The target was an SCP2 domain-containing protein from the Terrabacteria group.

Target sequence: MSKLNEKTVKEIWEEVEIVLNANPVPFQDMNIVYQFELSGDDGGTYQLAFSGGSAKVLYEAVEEPQCTLKMKVSDFRKFLQGSINSTTAFMMGKLKIEGSIGQALKLDKLLGQYEL

Starting nanobody, numbered sequentially: QVQLQESGGGSVQPGGSLTLSCAASGYDFSLYGLGWFRQAPGKENEGVAAISAGNGITTYADSVKGRFTISRDNAKDTVYLRMNSLKPEDTAIYYCASLRIDEETEEITRYWGQGTQVTVSS

Backbone model:
């Protein structure tokens, strides 16, 4: 998971799905849909769904999310690289959250267990 | 009783440096994200810099990147903002803040300081 700033958002999501599913133990008990609303160039709406010990990326809003994260594409790249944190991004107004903010924190902790 | 007390504000010429400090008491400082915010006359409050609990990840406003550095000292319950290469547009009241989000209850706990004036003028 290197060179995220050289990849399209679609390519990033493909790699995220591969990396997460290569080690499902941290999320094997999770049953949740996160929605990402990414603004700016190469933006869009995406979902990351955890269920049955697998992670699946959806390239449109097809499921009901429990947590929606809104950020710029540039901040999304930093978020995945661990260069910003959910609490500080929220504090600074770079991350907006609808639904369960607690689930956003759990995602932050989960992604920290992976090299993206 | 929770308290956040800023210090280190003052007047400097353009290009000068100041370091702000914020001493915290009355809560478990180490569990909180910390930030500096500023409000110039006639403008909305804006985030300047933030630093996470635990792993110390920093975030900066674009206008201060490369010039300002946030740091924390959990042993002294203190957060710092070192400000270099100051410009007239950095003139503002600077506030420190603490924020914690409880993962289970989703409670947002936020504390603010009283502010310290920074003035940059020739």

All structures and binding outcomes here were predicted by computer, not measured.

Trial 1 combined L34→V + I51→Q + A97→L + I101→S. The nanobody's I101, in CDR3, had rested against the target's F90, I101 and L105, while the others only grazed target M91 or T88. The set was predicted to weaken binding greatly. No reliable complex emerged. Putting a small polar group on a hydrophobic patch may have contributed.

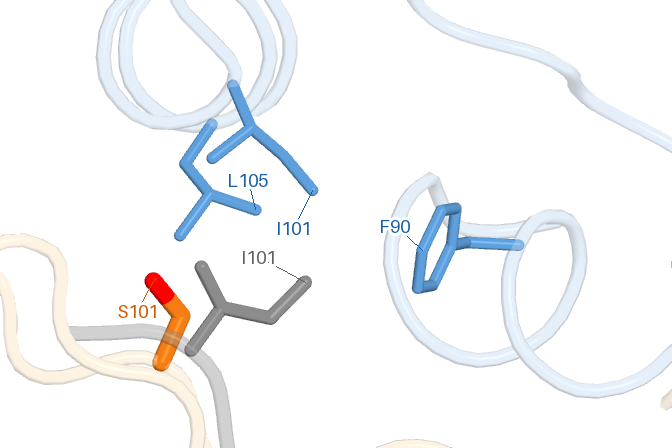
I101→S, overlaid on the earlier pose, with target F90, I101 and L105 (old side chain gray, new orange, target blue). Throughout, dashed lines are the polar contacts of just the one model drawn; the text goes by what most predictions agree on, which may be fewer bonds.

Trial 2 paired G33→N + E106→D. G33, in CDR1, had brushed target M91, and E106, in CDR3, had hydrogen-bonded to target S100 and the G102 backbone. Binding was predicted to strengthen, and this became the best design so far. N33 lay against target T87, D106 kept the hydrogen bonds, and nanobody D62 gained a salt bridge to target K94, though CDR3 lost some contact with target F90. The shorter acid may have held those bonds with less flexibility, but neither mutation was tested alone.

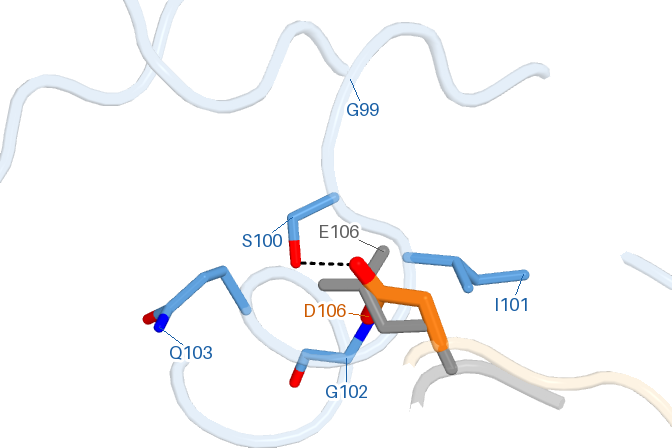
E106→D with target S100, I101 and G102.

Trial 3 introduced L34→Y + A50→S. L34 had skimmed target M91, and A50, in CDR2, had sat against target T88 and M92. Predicted binding was essentially unchanged, and neither mutation was kept. The new residues made the same contacts, suggesting that serine was small enough to fit. Gains elsewhere may have offset the loss of D62's salt bridge and nanobody T59's hydrogen bond to target T88.

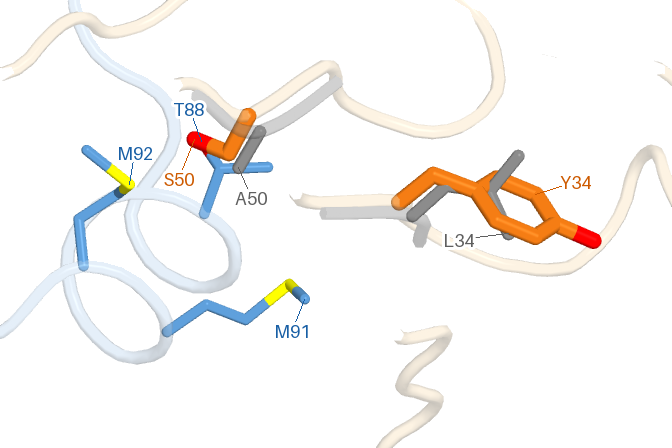
A50→S + L34→Y with target T88, M91 and M92.

Trial 4 tested I57→Y + E103→W. I57, in CDR2, had contacted target I84 and N85, while E103, in CDR3, had lain along target L105 and K106 and formed a salt bridge with K109. The pair was predicted to impair binding. Y57 retained only N85 and W103 only L105, and nanobody E104 lost its salt bridge to target K106. Aromatic bulk probably could not replace charge pairing beside these lysines.

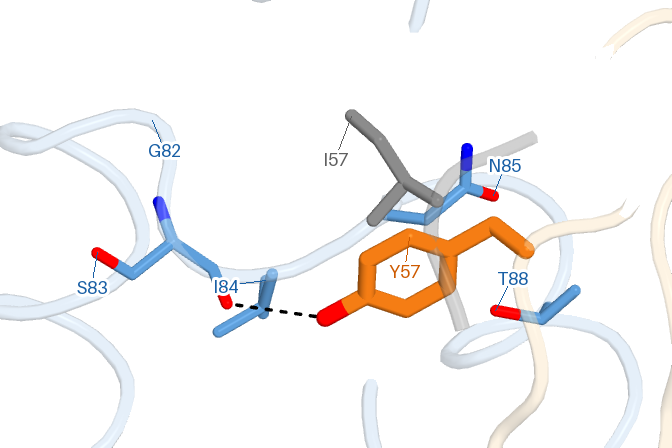
I57→Y with target S83, I84 and N85.

Trial 5 made L34→Y + S52→H + I101→V + D106→Y. L34 had grazed target M91, S52 had met N85, and I101 had touched target I101 and L105. D106 had hydrogen-bonded to target S100 and G102. This variant was predicted to weaken binding sharply. H52 gained a hydrogen bond to N85, but V101 reached only L105, Y106 lacked the aspartate's hydrogen bonds, and E103 lost its salt bridge. The CDR3 losses probably outweighed the gain.

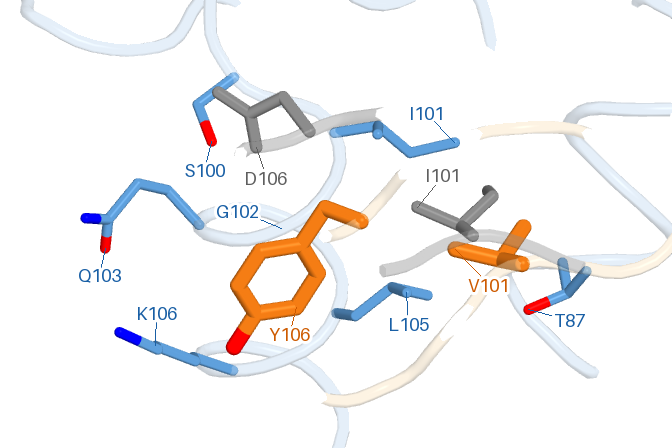
D106→Y + I101→V with target S100, I101, G102 and L105.

Trial 6 brought G35→Y + A97→K + I101→R + E104→H. G35 and A97 had lightly touched target M91, I101 had sat on target I101 and L105, and E104 had paired with target K106. Binding was predicted to be severely impaired, and no dependable pose was found. Added bulk and positive charge near hydrophobic residues were plausible causes, as was the missing acid.

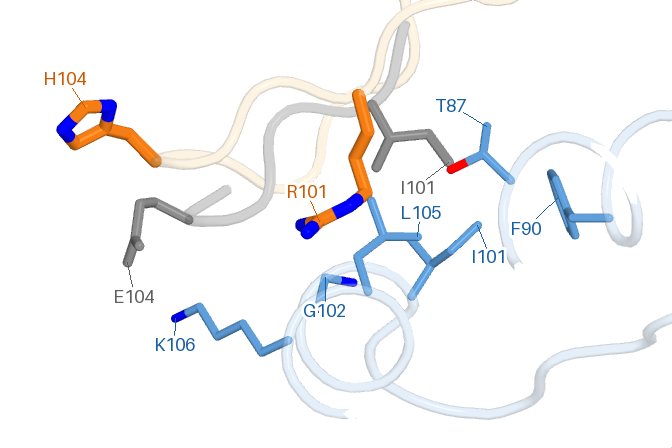
I101→R + E104→H, overlaid on the earlier pose, with target F90, I101, L105 and K106.

Trial 7 altered CDR2 with S52→P + N55→Y. S52 had rested on target N85, which N55 only brushed. The prediction showed no real change in binding, so the pair was set aside. P52 reached target T88 as well as N85, while Y55 found no lasting contact. Proline apparently fitted, without a net benefit in this pairing.

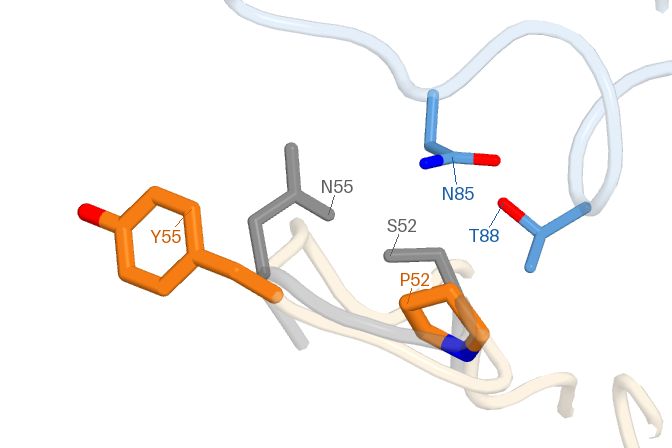
S52→P + N55→Y with target N85 and T88.

Trial 8 joined N33→H + A50→E. N33 had lain against target T87, and A50 against T88 and M92. The mutations were predicted to weaken binding drastically, leaving no trustworthy pose. Since serine had been tolerated at 50, a longer, charged side chain may have been too much for that snug site, though H33 could also have contributed.

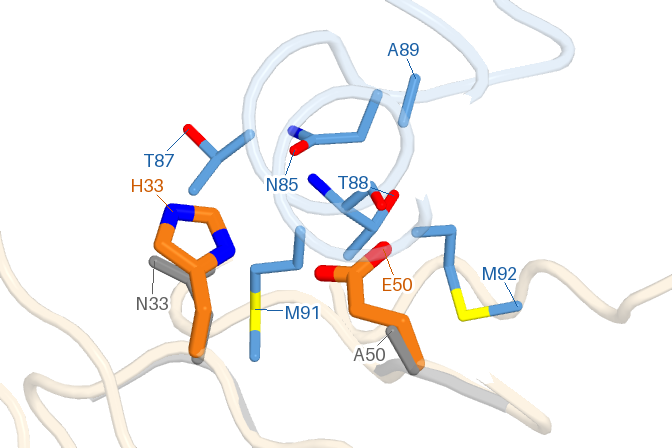
A50→E + N33→H, overlaid on the earlier pose, with target T87, T88 and M92.

Trial 9 combined N33→A + S52→P + N55→D + R110→E. N33 had contacted target T87 and S52 target N85, while N55 and CDR3's R110 had just skimmed target N85 and F90, respectively. The set was predicted to improve binding, and all of it passed into the best design so far. P52 added target T88, nanobody I101 regained F90, and A33 only grazed T87 and M91. D55 and E110 made no persistent contacts. Proline had made little difference alongside Y55, so the other mutations probably mattered, perhaps through a more negative charge near the target's lysines.

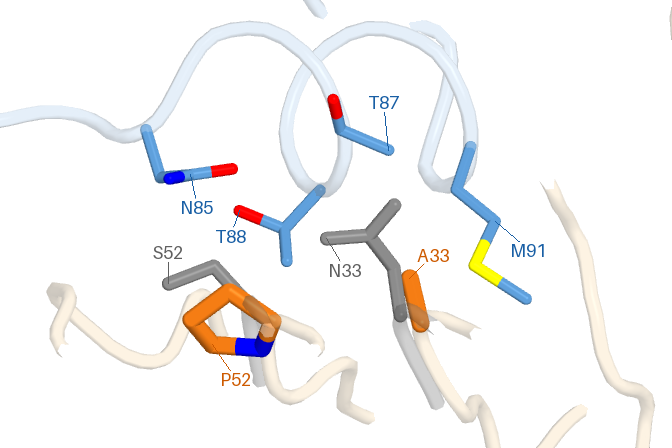
S52→P + N33→A with target N85, T87, T88 and M91.

Trial 10 tested G35→L + S98→P + L99→F + I101→T. G35 had grazed target M91, S98 had no stable contact, L99 had leaned on M91, and I101 on target F90, I101 and L105. A steep weakening of binding was predicted, with no credible complex. Threonine may have covered the hydrophobic patch poorly, and L35 or P98 may have distorted the nanobody.

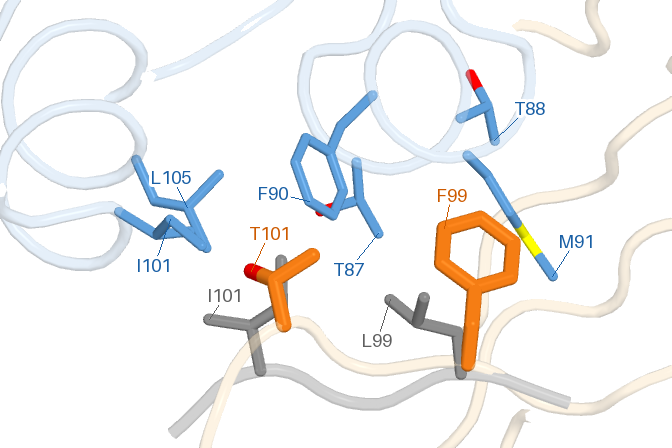
I101→T + L99→F, overlaid on the earlier pose, with target F90, M91, I101 and L105.

Trial 11 made L34→I + E103→P + E104→N + D106→E. L34 had brushed target M91, E103 and E104 had paired with target K109 and K106, and D106 had bonded to target S100 and G102. Together they were predicted to impair binding. The salt bridges vanished, though N104 hydrogen-bonded to K106. E106 still held S100, but its backbone partner shifted to target I101. Losing the charge pairs was a likely cost.

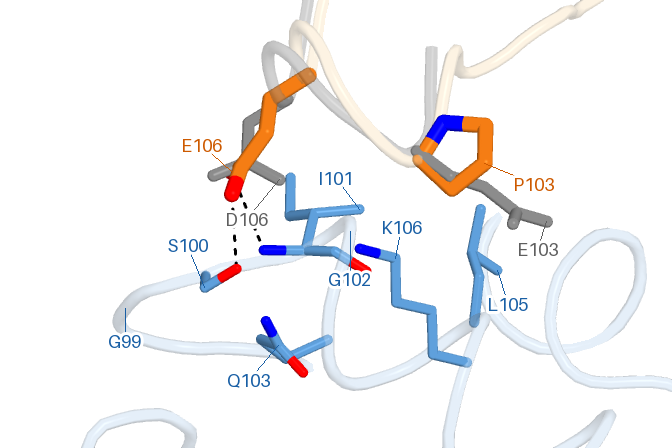
D106→E + E103→P with target S100, G102, L105 and K106.

Trial 12 introduced G35→P + P52→D + E103→D + I108→T. G35 had skimmed target M91, P52 had rested on N85 and T88, E103 had paired with K109, and CDR3's I108 had covered target F90 and I101. Binding was predicted to weaken greatly. Without a reliable pose the cause stayed unclear, though reduced nonpolar contact and a proline within a strand were candidates.

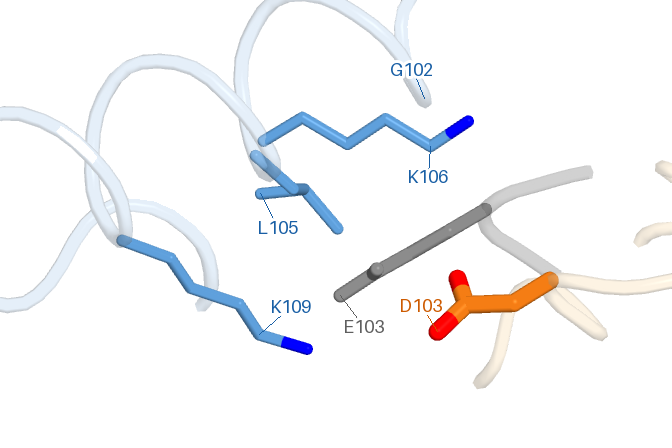
E103→D, overlaid on the earlier pose, with target L105, K106 and K109.

Trial 13 paired L99→F + D106→F. L99 had touched target M91, and D106 had hydrogen-bonded to target S100 and G102. The pair was predicted to weaken binding. F99 spread across target T87, F90 and M91, and F106 met G102 and L105, but the aspartate's hydrogen bonds and E104's salt bridge disappeared. Extra hydrophobic contact seemingly did not repay those polar losses.

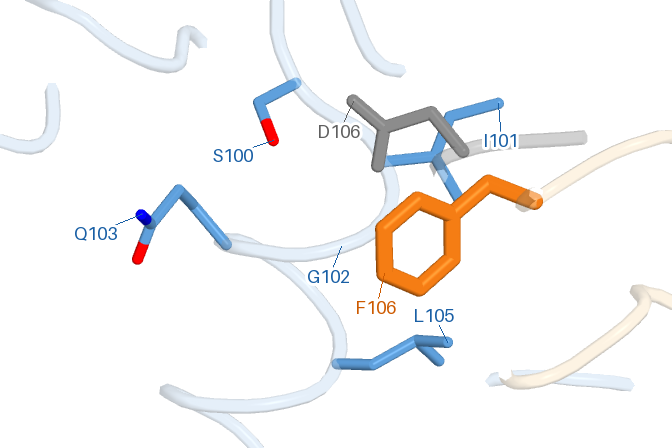
D106→F with target S100, G102 and L105.

Trial 14 tried I51→M + L99→K. I51 had grazed target T88, and L99 had lain against target M91. These mutations were predicted to impair binding. The new residues kept the same partners, so contacts did not explain the result. Placing a charge beside methionine may have been costly.

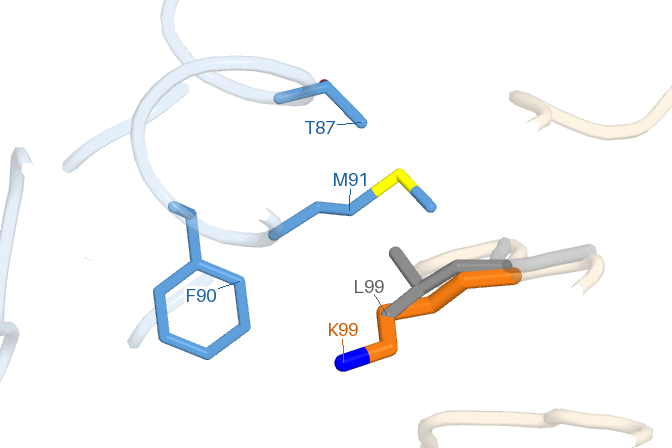
L99→K with target T87, F90 and M91.

Trial 15 tested I57→S + E103→Y. I57 had sat on target S83, while E103 had touched target L105 and paired with K109. Binding was predicted to weaken. S57 only brushed the target's G82–N85 loop and T88, and Y103 lay on L105 and K106 without a salt bridge. Either the looser loop contact or the lost charge could have been responsible.

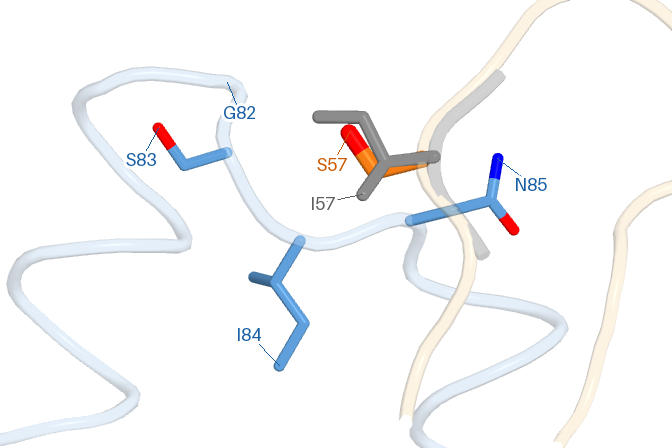
I57→S with target G82, S83, I84 and N85.

Trial 16 combined L34→M + G35→F + D106→S + I108→R. L34 and G35 had skimmed target M91, D106 had bonded to target S100 and G102, and I108 had covered target F90 and I101. The set was predicted to impair binding severely and yielded no convincing pose. Crowding at 35, the missing acid and a charge on the hydrophobic patch were all possible reasons.

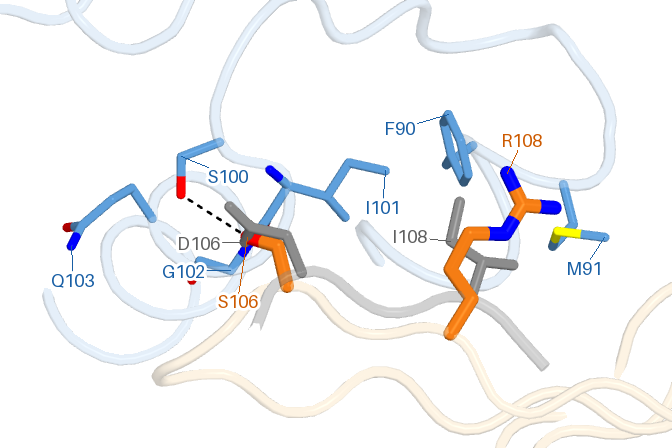
D106→S + I108→R with target F90, S100, I101 and G102.

Trial 17 paired G35→V + I108→Y. G35 had lightly touched target M91, and I108 had rested on target F90 and I101. Binding was predicted to weaken dramatically, and no dependable complex formed. Every replacement of G35 had ended this way, suggesting that it had no room for a side chain, although other mutations always came with it.

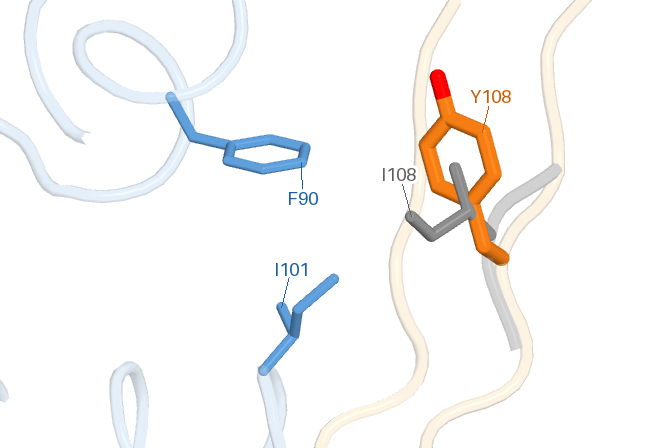
I108→Y, overlaid on the earlier pose, with target F90 and I101.

Trial 18 made I57→V + S98→H + E103→D + D106→P. I57 had contacted target S83, S98 had no lasting partner, E103 had paired with target K109, and D106 had bonded to target S100 and G102. The combination was predicted to weaken binding greatly. V57 met S83 and I84, but D103 and P106 merely grazed the target, and the CDR3 salt bridges were lost. Aspartate may have been too short to reach K109, and proline could not supply the hydrogen bonds.

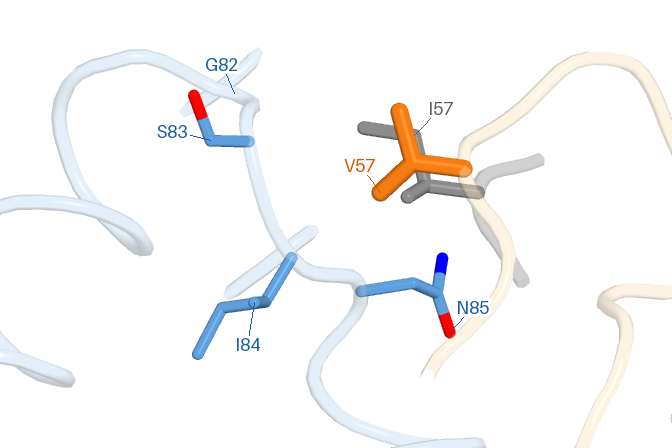
I57→V with target S83, I84 and N85.

The best design overall came from trial 9 and differed from the start by G33→A + S52→P + N55→D + E106→D + R110→E. It was predicted to bind far more strongly than the start, with a confidently modelled interface.

Final sequence: QVQLQESGGGSVQPGGSLTLSCAASGYDFSLYALGWFRQAPGKENEGVAAIPAGDGITTYADSVKGRFTISRDNAKDTVYLRMNSLKPEDTAIYYCASLRIDEETDEITEYWGQGTQVTVSS

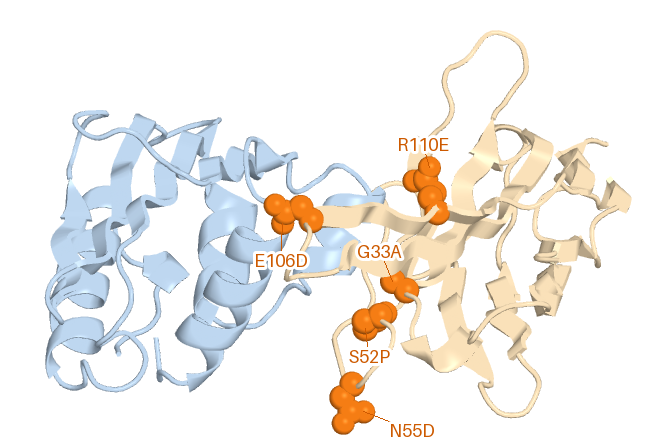
The final complex, with the target pale blue, the nanobody pale orange and side chains that differ from the start as orange spheres.

The predictions favored a hydrophobic core edged with acids, though no mutation was tested alone. In the core, nanobody F37 and L99 covered target M91, while isoleucines at 101 and 108 covered target F90 and I101, with the former also reaching L105. At the edge, the preferred arrangement had D106 hydrogen-bonding to target S100 and the G102 backbone, and glutamates at 103 and 104 pairing with target K109 and K106. Around CDR2, it had a small residue at 50 against target T88 and M92, P52 on N85 and T88, I57 on S83, and T59 hydrogen-bonding to T88. The predictions disfavored variants that replaced G35, put a long charged residue at 50, placed charge at 99, exchanged the isoleucines at 101 or 108, or traded the CDR3 acids for aromatics or proline.